Editing a nanobody against a bacterial ArsR family transcriptional regulator

The target is an ArsR family transcriptional regulator from bacteria: MTIAAAQLGLTLAACTPIFAALGEIARQQILLLLTEHGELNVNQLTERLPLSRPAISHHLKVLRQAGLVRVRRAGVENHYGLAIDDAIALLDRFVAELKRCD

The starting nanobody, numbered sequentially rather than by an antibody scheme, is: ELQLVESGGGLVQAGGSLTVSCAASGRISSFFLMGWSRQAPGKERELVAVITRRGITYYADTVKGRFTISRDNAKNTLYLQMNSLKPEDTAMYYCAADDSRDRPSYYWGQGTQVTVSG

Here is the predicted structure of the unmutated complex.
């Protein structure tokens, strides 16, 4: 394996949690709502999605663990918002590295 | 220029544990990506683990649950804690870091040998 292929493998591995998180329709819908509204708590998401409260909480955990959302505590509630800058940088790098393999 | 130096390799019995380290001459907090790869004799180099600057990790299936990657920004050091070692883990372990500037520039260490006898 070349050094270039080894480096592409590291970048692709770092992107894998992002791909896994975005490959689920419920999580795509949550991200779109956060894009539209900025920040939402779990109650507000349950008002807008045909999903149970535990399902939404699970999806938010997956999104946070993939580095796609952040949590801001406001009183007794957690507010979720997009935190995609590092994810975008990793994806851009992956695409750029893939193009250089051409 | 950034330099990466691995250490902590050695001989260990199957079932044992070992931590390998990678010391950086620069600030590791500035890298988007650091990781470990390994190469056993007669085999292709393979991914072991990666960690992003936000602490998000990914592991090869062959090491998941047994190995833990971590970074200590204060010590400018990347770690790989290896537990439940198997003879199949015998390899040269290489540290890698990705410069987070507009044009990525990967740095690799010289490697540290891990030998698991069973």
């Amino acid at each position: 394996m070349t050094i270039a292929a080894a480096q592409l493998g590291l970048t692709l591995a770092a992107c894998t949690p992002i791909f896994a998180a975005l490959g689920e329709i419920a999580r795509q819908q949550i991200l779109l709502l956060l894009t539209e509204h900025g920040e939402l708590n779990v109650n507000q998401l349950t008002e807008r999605l045909p999903l149970s409260r535990p399902a939404i909480s699970h999806h938010l955990k997956v999104l946070r663990q993939a580095g796609l959302v952040r949590v801001r505590r406001a009183g007794v509630e957690n507010h979720y918002g997009l935190a995609i800058d590092d994810a975008i940088a990793l994806l851009d790098r992956f695409v750029a590295e893939l193009k250089r393999c051409d | 220029e950034l330099q990466l130096v691995e250490s902590g390799g050695g001989l260990v019995q199957a079932g044992g544990s070992l931590t390998v380290s990678c010391a950086a001459s620069g600030r590791i907090s500035s890298f988007f990506l650091m990781g470990w790869s390994r190469q056993a004799p007669g085999k292709e180099r393979e991914l072991v683990a990666v960690i992003t600057r936000r602490g998000i990790t990914y592991y090869a299936d062959t090491v998941k649950g047994r190995f833990t990657i971590s970074r200590d920004n204060a010590k400018n050091t990347l770690y790989l804690q290896m537990n439940s070692l198997k003879p199949e883990d015998t390899a040269m372990y290489y540290c890698a870091a990705d410069d987070s500037r507009d044009r990525p520039s990967y740095y690799w260490g010289q490697g540290t040998q891990v030998t698991v006898s069973g």

Nothing here is measured at the bench; all structures and effects on binding are computed predictions.

Round 1. Binder A96, in CDR3, only grazes target L10. If I introduce A to L at position 96, does predicted binding go down?

Result: Yes, it drops sharply, and the starting design stays. The variant has no reliable predicted placement on the target. A likely reason is that leucine needs more room than this spot offers.

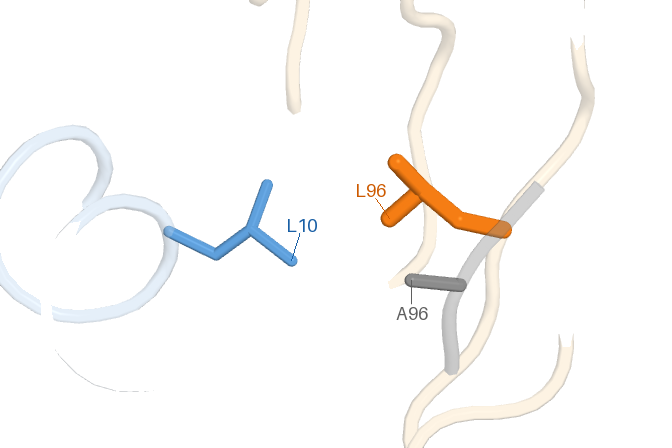
A to L at position 96 beside target L10, with the old side chain gray, the new one orange and the target blue. Here and below, any dashes link polar atoms that lie close in one sampled model; a bond that most other predictions lack is treated as absent in the text.

Round 2. Binder S100, in CDR3, brushes target R93. Would S to E at position 100 hurt the binder's grip?

Result: No, predicted binding holds about steady, and the edit is not kept. Glutamate also just brushes R93, while binder I56 loses its packing on target P17. No salt bridge forms, which may be why the opposite charge earns nothing.

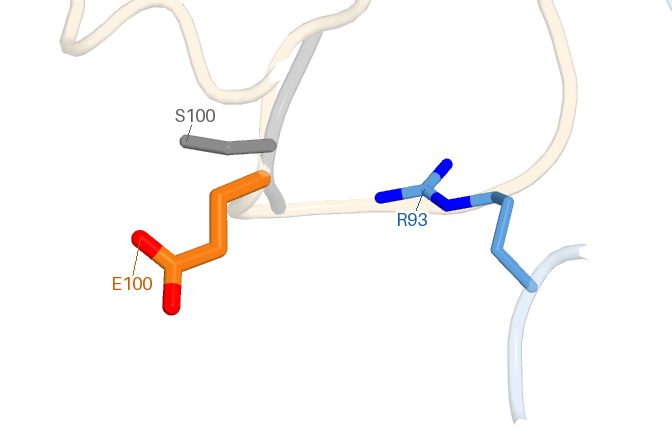
S to E at position 100, with target R93.

Round 3. Binder F32, in CDR1, rests against target D86, A89 and R93. Before F to D at position 32 goes on an order sheet, does it hurt binding?

Result: Yes, predicted binding suffers badly, and the edit is dropped. No convincing complex emerges. Aspartate gives up a broad nonpolar surface and probably puts a negative charge near the target's own D86.

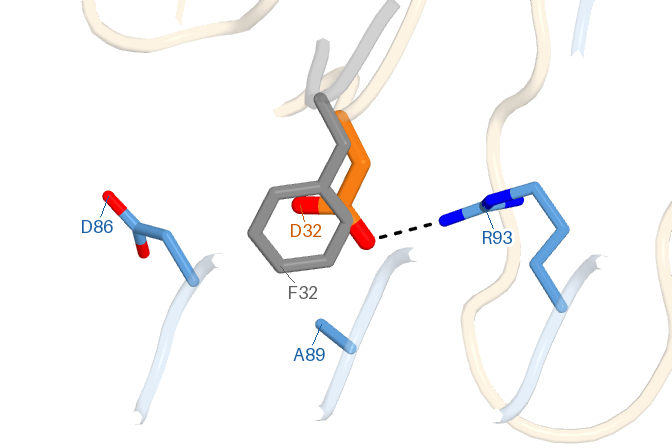
F to D at position 32, with target D86, A89 and R93.

Round 4. Binder L33, in CDR1, lies against target L10, T11 and A14, while R101, in CDR3, skims target R93. What is the impact of L to K at position 33 with R to K at position 101?

Result: Negligible, by prediction, and neither edit is kept. K33 packs against L10 and T11 and hydrogen-bonds to T11, but loses A14 and sits near the positive R93. K101 makes no lasting contact, and binder V50 loses target L10. The gains and losses may cancel.

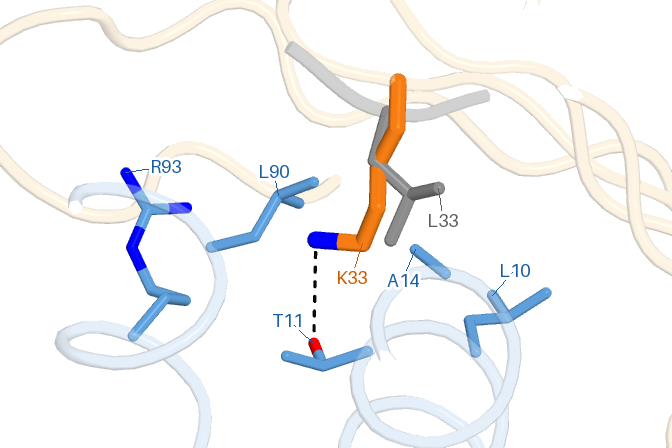
L to K at position 33, with target L10, T11, A14 and R93.

Round 5. In the binder's CDR2, I56 contacts target P17 and A66, and Y58 contacts target A13 and T16. If I introduce I to V at position 56 and Y to N at position 58, does predicted binding go down?

Result: No, it goes up, making this the best design so far. V56 retains P17, and N58 hydrogen-bonds to the backbone of A13. In the framework, binder R45 gains target M1, and binder W108 trades target Q7 for I3. Smaller side chains may let the loop settle better, though neither edit can be credited alone.

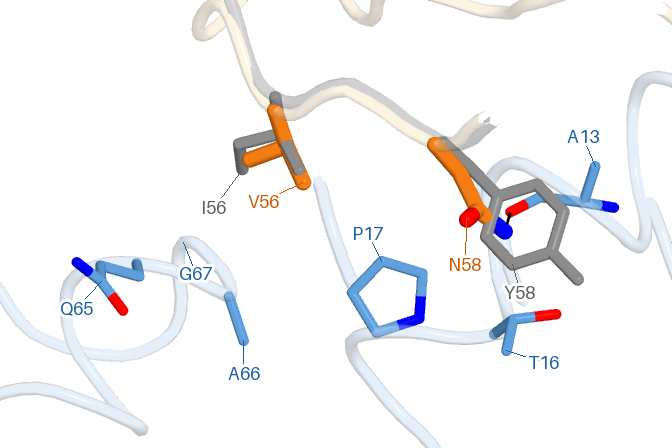
I to V at position 56 and Y to N at position 58, with target A13, T16, P17 and A66.

Round 6. Binder V50, in CDR2, sits on target L10, A13 and A14. Would V to K at position 50 hurt the binder's grip?

Result: Yes, it is predicted to weaken binding greatly, so valine stays. The variant finds no dependable binding position. This patch of helix is nonpolar, and burying a long, charged side chain against it is probably costly.

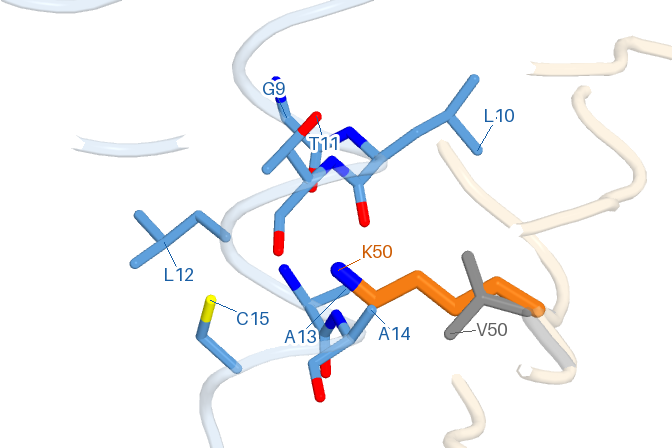
V to K at position 50, overlaid on the earlier design's pose, with target L10, A13 and A14.

Round 7. Binder L33 now contacts target L10 and A14, and T52, in CDR2, lightly touches target A14 and L90. Before ordering L to V at position 33 with T to Y at position 52, should I expect harm to binding?

Result: Yes, predicted binding suffers severely, and both edits are dropped. There is no trustworthy complex to inspect. Tyrosine may be too bulky or valine too short, and this pair cannot separate the two.

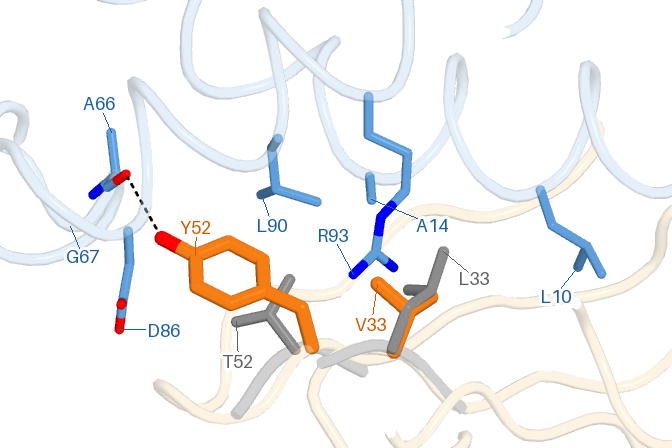
T to Y at position 52 and L to V at position 33, with target L10, A14 and L90.

Round 8. Binder V56 touches target P17, while Y106, in CDR3, lies against target Q7 and L10 and hydrogen-bonds to T11. How would you describe the impact of V to L at position 56 with Y to N at position 106?

Result: Strongly negative, by prediction, and neither is kept. The binder cannot be placed with confidence. Position 56 has already accommodated isoleucine and valine, so losing the tyrosine ring and hydroxyl is the likelier cause, though leucine may contribute.

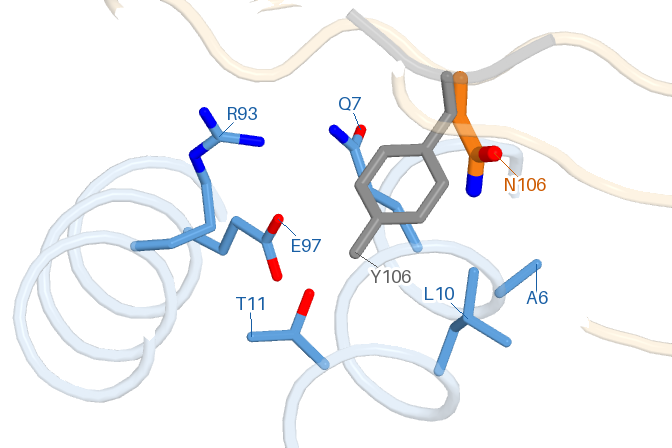
Y to N at position 106, with target Q7, L10 and T11.

Round 9. Binder G35, in CDR1, grazes target L10, and binder V50 covers target L10, A13 and A14. If I introduce G to I at position 35 and V to L at position 50, does predicted binding go down?

Result: Yes, it drops steeply, and both are discarded. No credible bound arrangement appears. Both edits add bulk around L10, so crowding plausibly outweighs their suitable nonpolar chemistry.

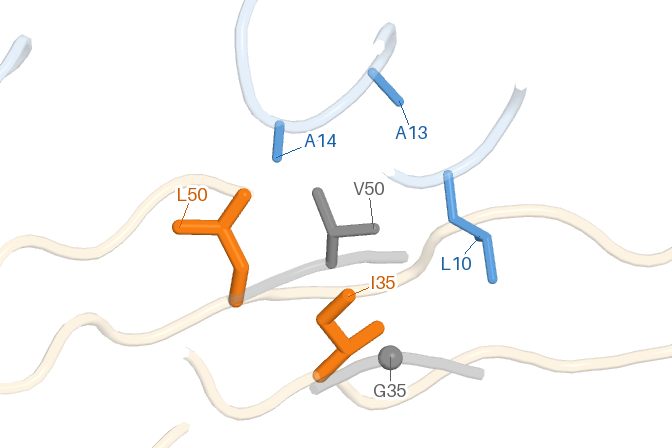
V to L at position 50 and G to I at position 35, with target L10, A13 and A14.

Round 10. Binder S105, in CDR3, has no stable contact with the target. Would S to D at position 105 hurt the binder's grip?

Result: No, it is predicted to improve it, and this becomes the best design so far. D105 forms a salt bridge with target R100. The backbones of binder R103 and P104 gain hydrogen bonds to target R93 and Q7, respectively, although binder F32 and P104 stop packing against R93. The new charge pair probably helps anchor the loop.

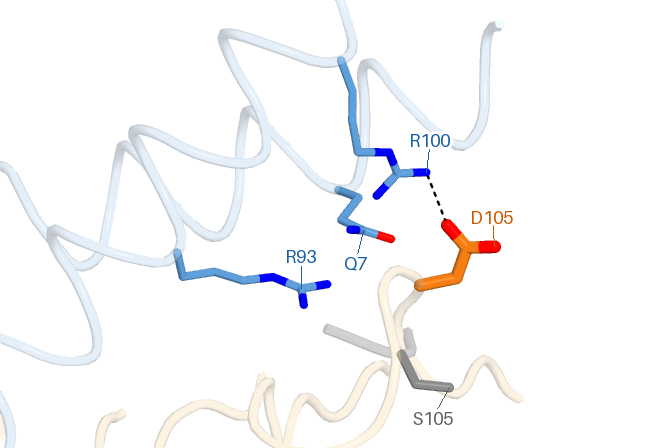
S to D at position 105, with target Q7, R93 and R100.

Round 11. Binder D98, in CDR3, packs against target R93 and forms a salt bridge with it. Binder Y106 contacts target Q7, L10 and R93, hydrogen-bonding to T11 and, through its backbone, to Q7. Before I order D to A at position 98 with Y to V at position 106, does the pair hurt binding?

Result: Yes, predicted binding suffers, and neither is kept. A98 scarcely reaches R93. V106 preserves the Q7 and L10 contacts but loses T11 and R93. The missing salt bridge and hydrogen bond could each explain the decline.

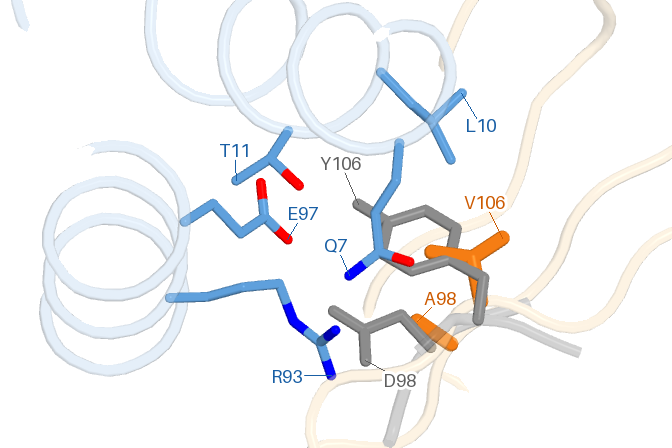
Y to V at position 106 and D to A at position 98, with target Q7, L10, T11 and R93.

Round 12. Binder S100 brushes target R93, and binder D105 pairs with target R100. What is the impact of S to N at position 100 with D to A at position 105?

Result: Negative, the prediction says, and both are dropped. N100 still only brushes R93. A105 loses the salt bridge, and the backbone hydrogen bonds gained in round 10 disappear. That reversal points to position 105 as the likely cause.

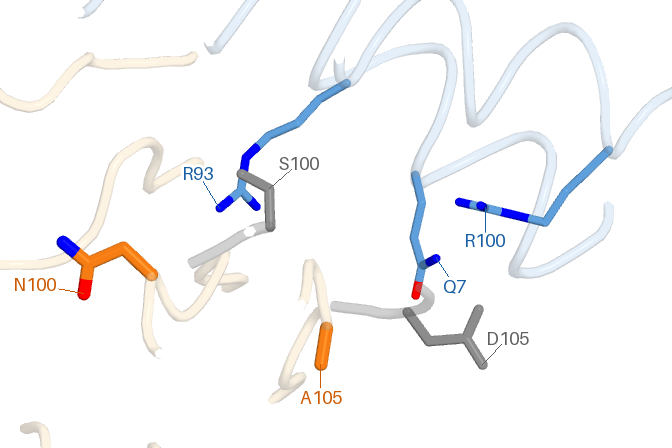
D to A at position 105 and S to N at position 100, with target Q7, R93 and R100.

Round 13. Binder F32 now rests on target A89 and L90, and T57, in CDR2, skims target P17. If I introduce F to Y at position 32 and T to V at position 57, does predicted binding go down?

Result: No, it goes up, and both edits enter the best design so far. Y32 packs against A89 alone, V57 still skims P17, and binder D98 loses its packing on target R93 while keeping the salt bridge. These contacts do not explain the gain, which could come from either edit.

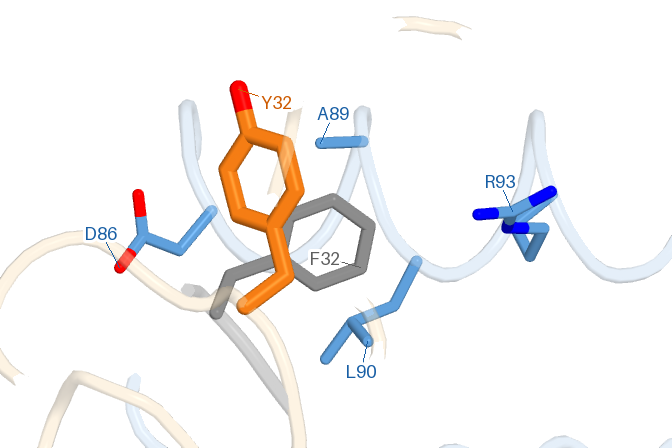
F to Y at position 32, with target D86, A89, L90 and R93.

Round 14. Binder T52 now packs against target L90. Would T to F at position 52 hurt the binder's grip?

Result: Yes, modelled binding weakens greatly, so threonine stays. The variant has no reliable placement. Together with the tyrosine in round 7, this suggests that the space beside L90 is too tight for an aromatic ring.

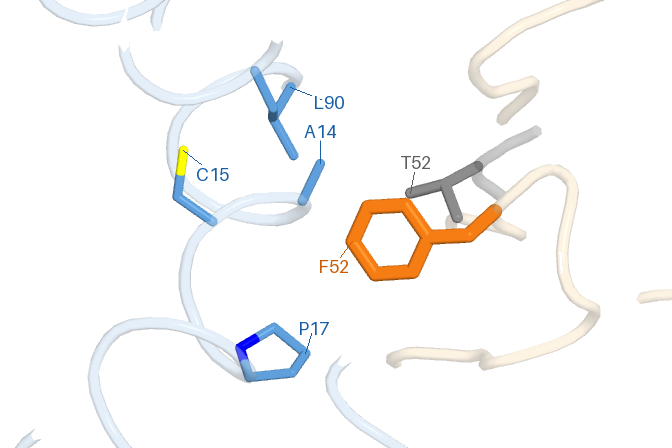
T to F at position 52, with target A14, C15, P17 and L90.

Round 15. Binder Y32 leans on target A89. Before Y to L at position 32 goes on an order sheet, does it hurt binding?

Result: No, it is predicted to help, and this becomes the best design so far. L32 packs against target D86, A89 and L90, although binder L33 loses target L10 and A14. Leucine probably fits this helix surface better than tyrosine while supplying the nonpolar contact that aspartate could not.

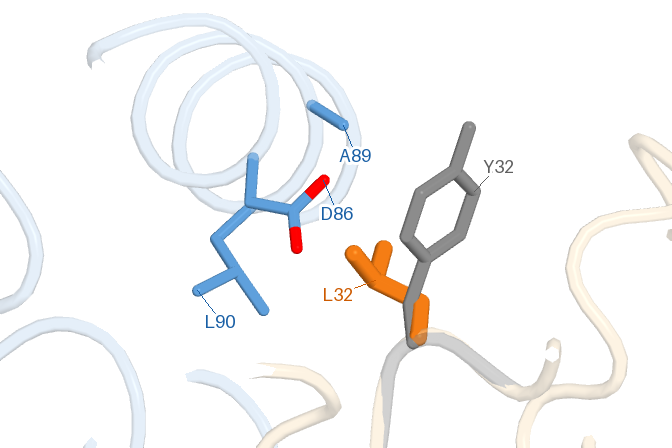
Y to L at position 32, with target D86, A89 and L90.

Round 16. In the binder's CDR3, D98 forms a salt bridge with target R93, and the backbone of P104 hydrogen-bonds to target Q7 and R100. How would you describe the impact of D to H at position 98 with P to W at position 104?

Result: Negative, by prediction, and neither is kept. H98 packs against R93 and hydrogen-bonds to it, but the salt bridge is gone, and W104 makes no lasting contact. New hydrogen bonds from binder Y106 and W108 apparently cannot offset losing the charge pair, the proline's hold on the loop, or both.

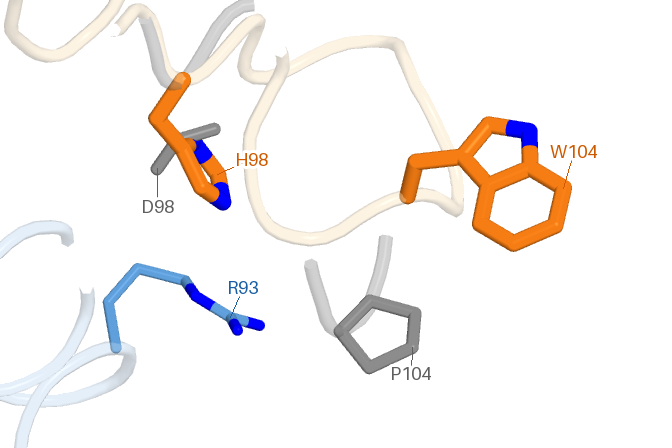
P to W at position 104 and D to H at position 98, with target R93 and the old binder overlaid on the new pose.

Round 17. Binder G35 grazes target L10, while binder Y106 contacts target Q7, L10 and R93 and hydrogen-bonds to Q7 and T11. If I introduce G to Y at position 35 and Y to W at position 106, does predicted binding go down?

Result: Yes, it drops sharply, and both are discarded. No convincing complex is found. Added bulk near L10 is a plausible cause, as in round 9, but neither edit is tested alone.

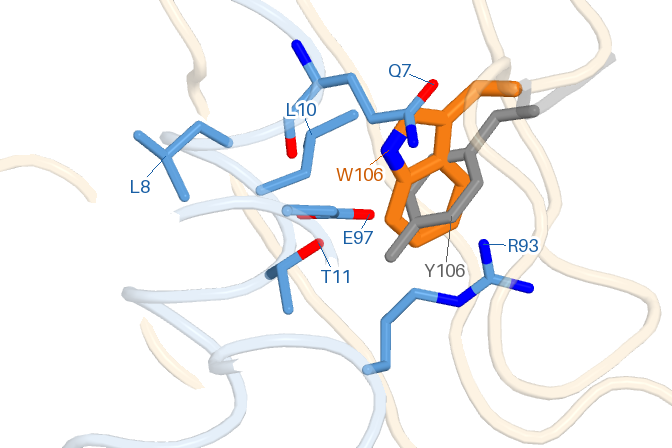
Y to W at position 106, overlaid on the earlier design's pose, with target Q7, L10, T11 and R93.

Round 18. Binder F31, in CDR1, makes no consistent contact with the target. Would F to I at position 31 hurt the binder's grip?

Result: Yes, it is expected to weaken binding, so phenylalanine stays. I31 makes no consistent contact either. Binder Y106 and W108 lose target R93 and I3, respectively, while binder L33 and P104 gain packing on target A14 and R100. These mixed shifts give no clear explanation, though F31 may help shape its loop.

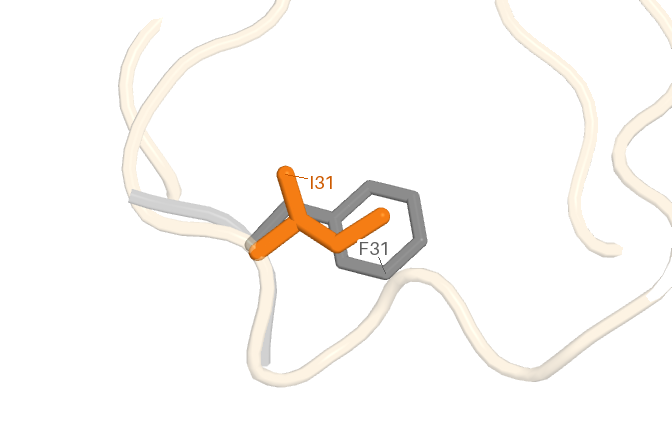
F to I at position 31, with no target residue near enough to draw.

The best design overall comes from round 15 and is predicted to bind far better than the start. It carries F to L at position 32, I to V at position 56, T to V at position 57, Y to N at position 58 and S to D at position 105.

Its sequence is: ELQLVESGGGLVQAGGSLTVSCAASGRISSFLLMGWSRQAPGKERELVAVITRRGVVNYADTVKGRFTISRDNAKNTLYLQMNSLKPEDTAMYYCAADDSRDRPDYYWGQGTQVTVSG

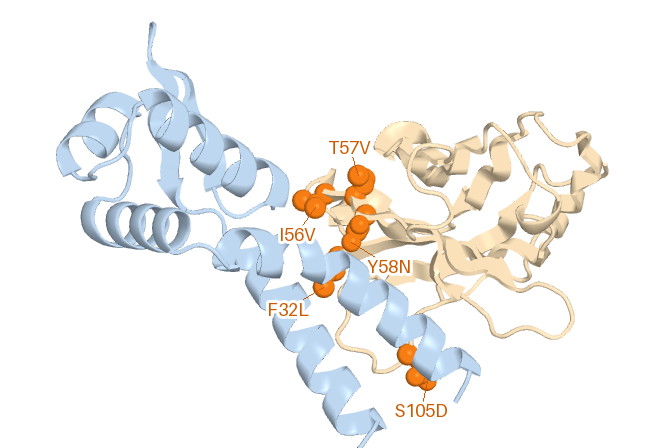
The final complex, with the target pale blue, the binder pale orange and side chains that differ from the start as orange spheres.

The predictions favor a closely fitted nonpolar surface over the target's helices. Binder L47, V50, Y106 and W108 surround target L10, with the tyrosine also hydrogen-bonding to target T11. Against target L90, they favor leucine at binder position 32 and a small residue such as threonine at 52. Binder V56 and N58 are favored as a pair, meeting target P17 and the backbone of A13. Complementary charges complete the interface: binder R53 with target D86, binder D98 with target R93, and binder D105 with target R100, the last supported by an isolated edit.

The predictions disfavor aspartate at binder position 32, lysine at 50, aromatic rings at 52, leucine at 96 and isoleucine at 31. On the weaker evidence of paired edits, they also argue against enlarging binder G35 or replacing D98, P104 or Y106.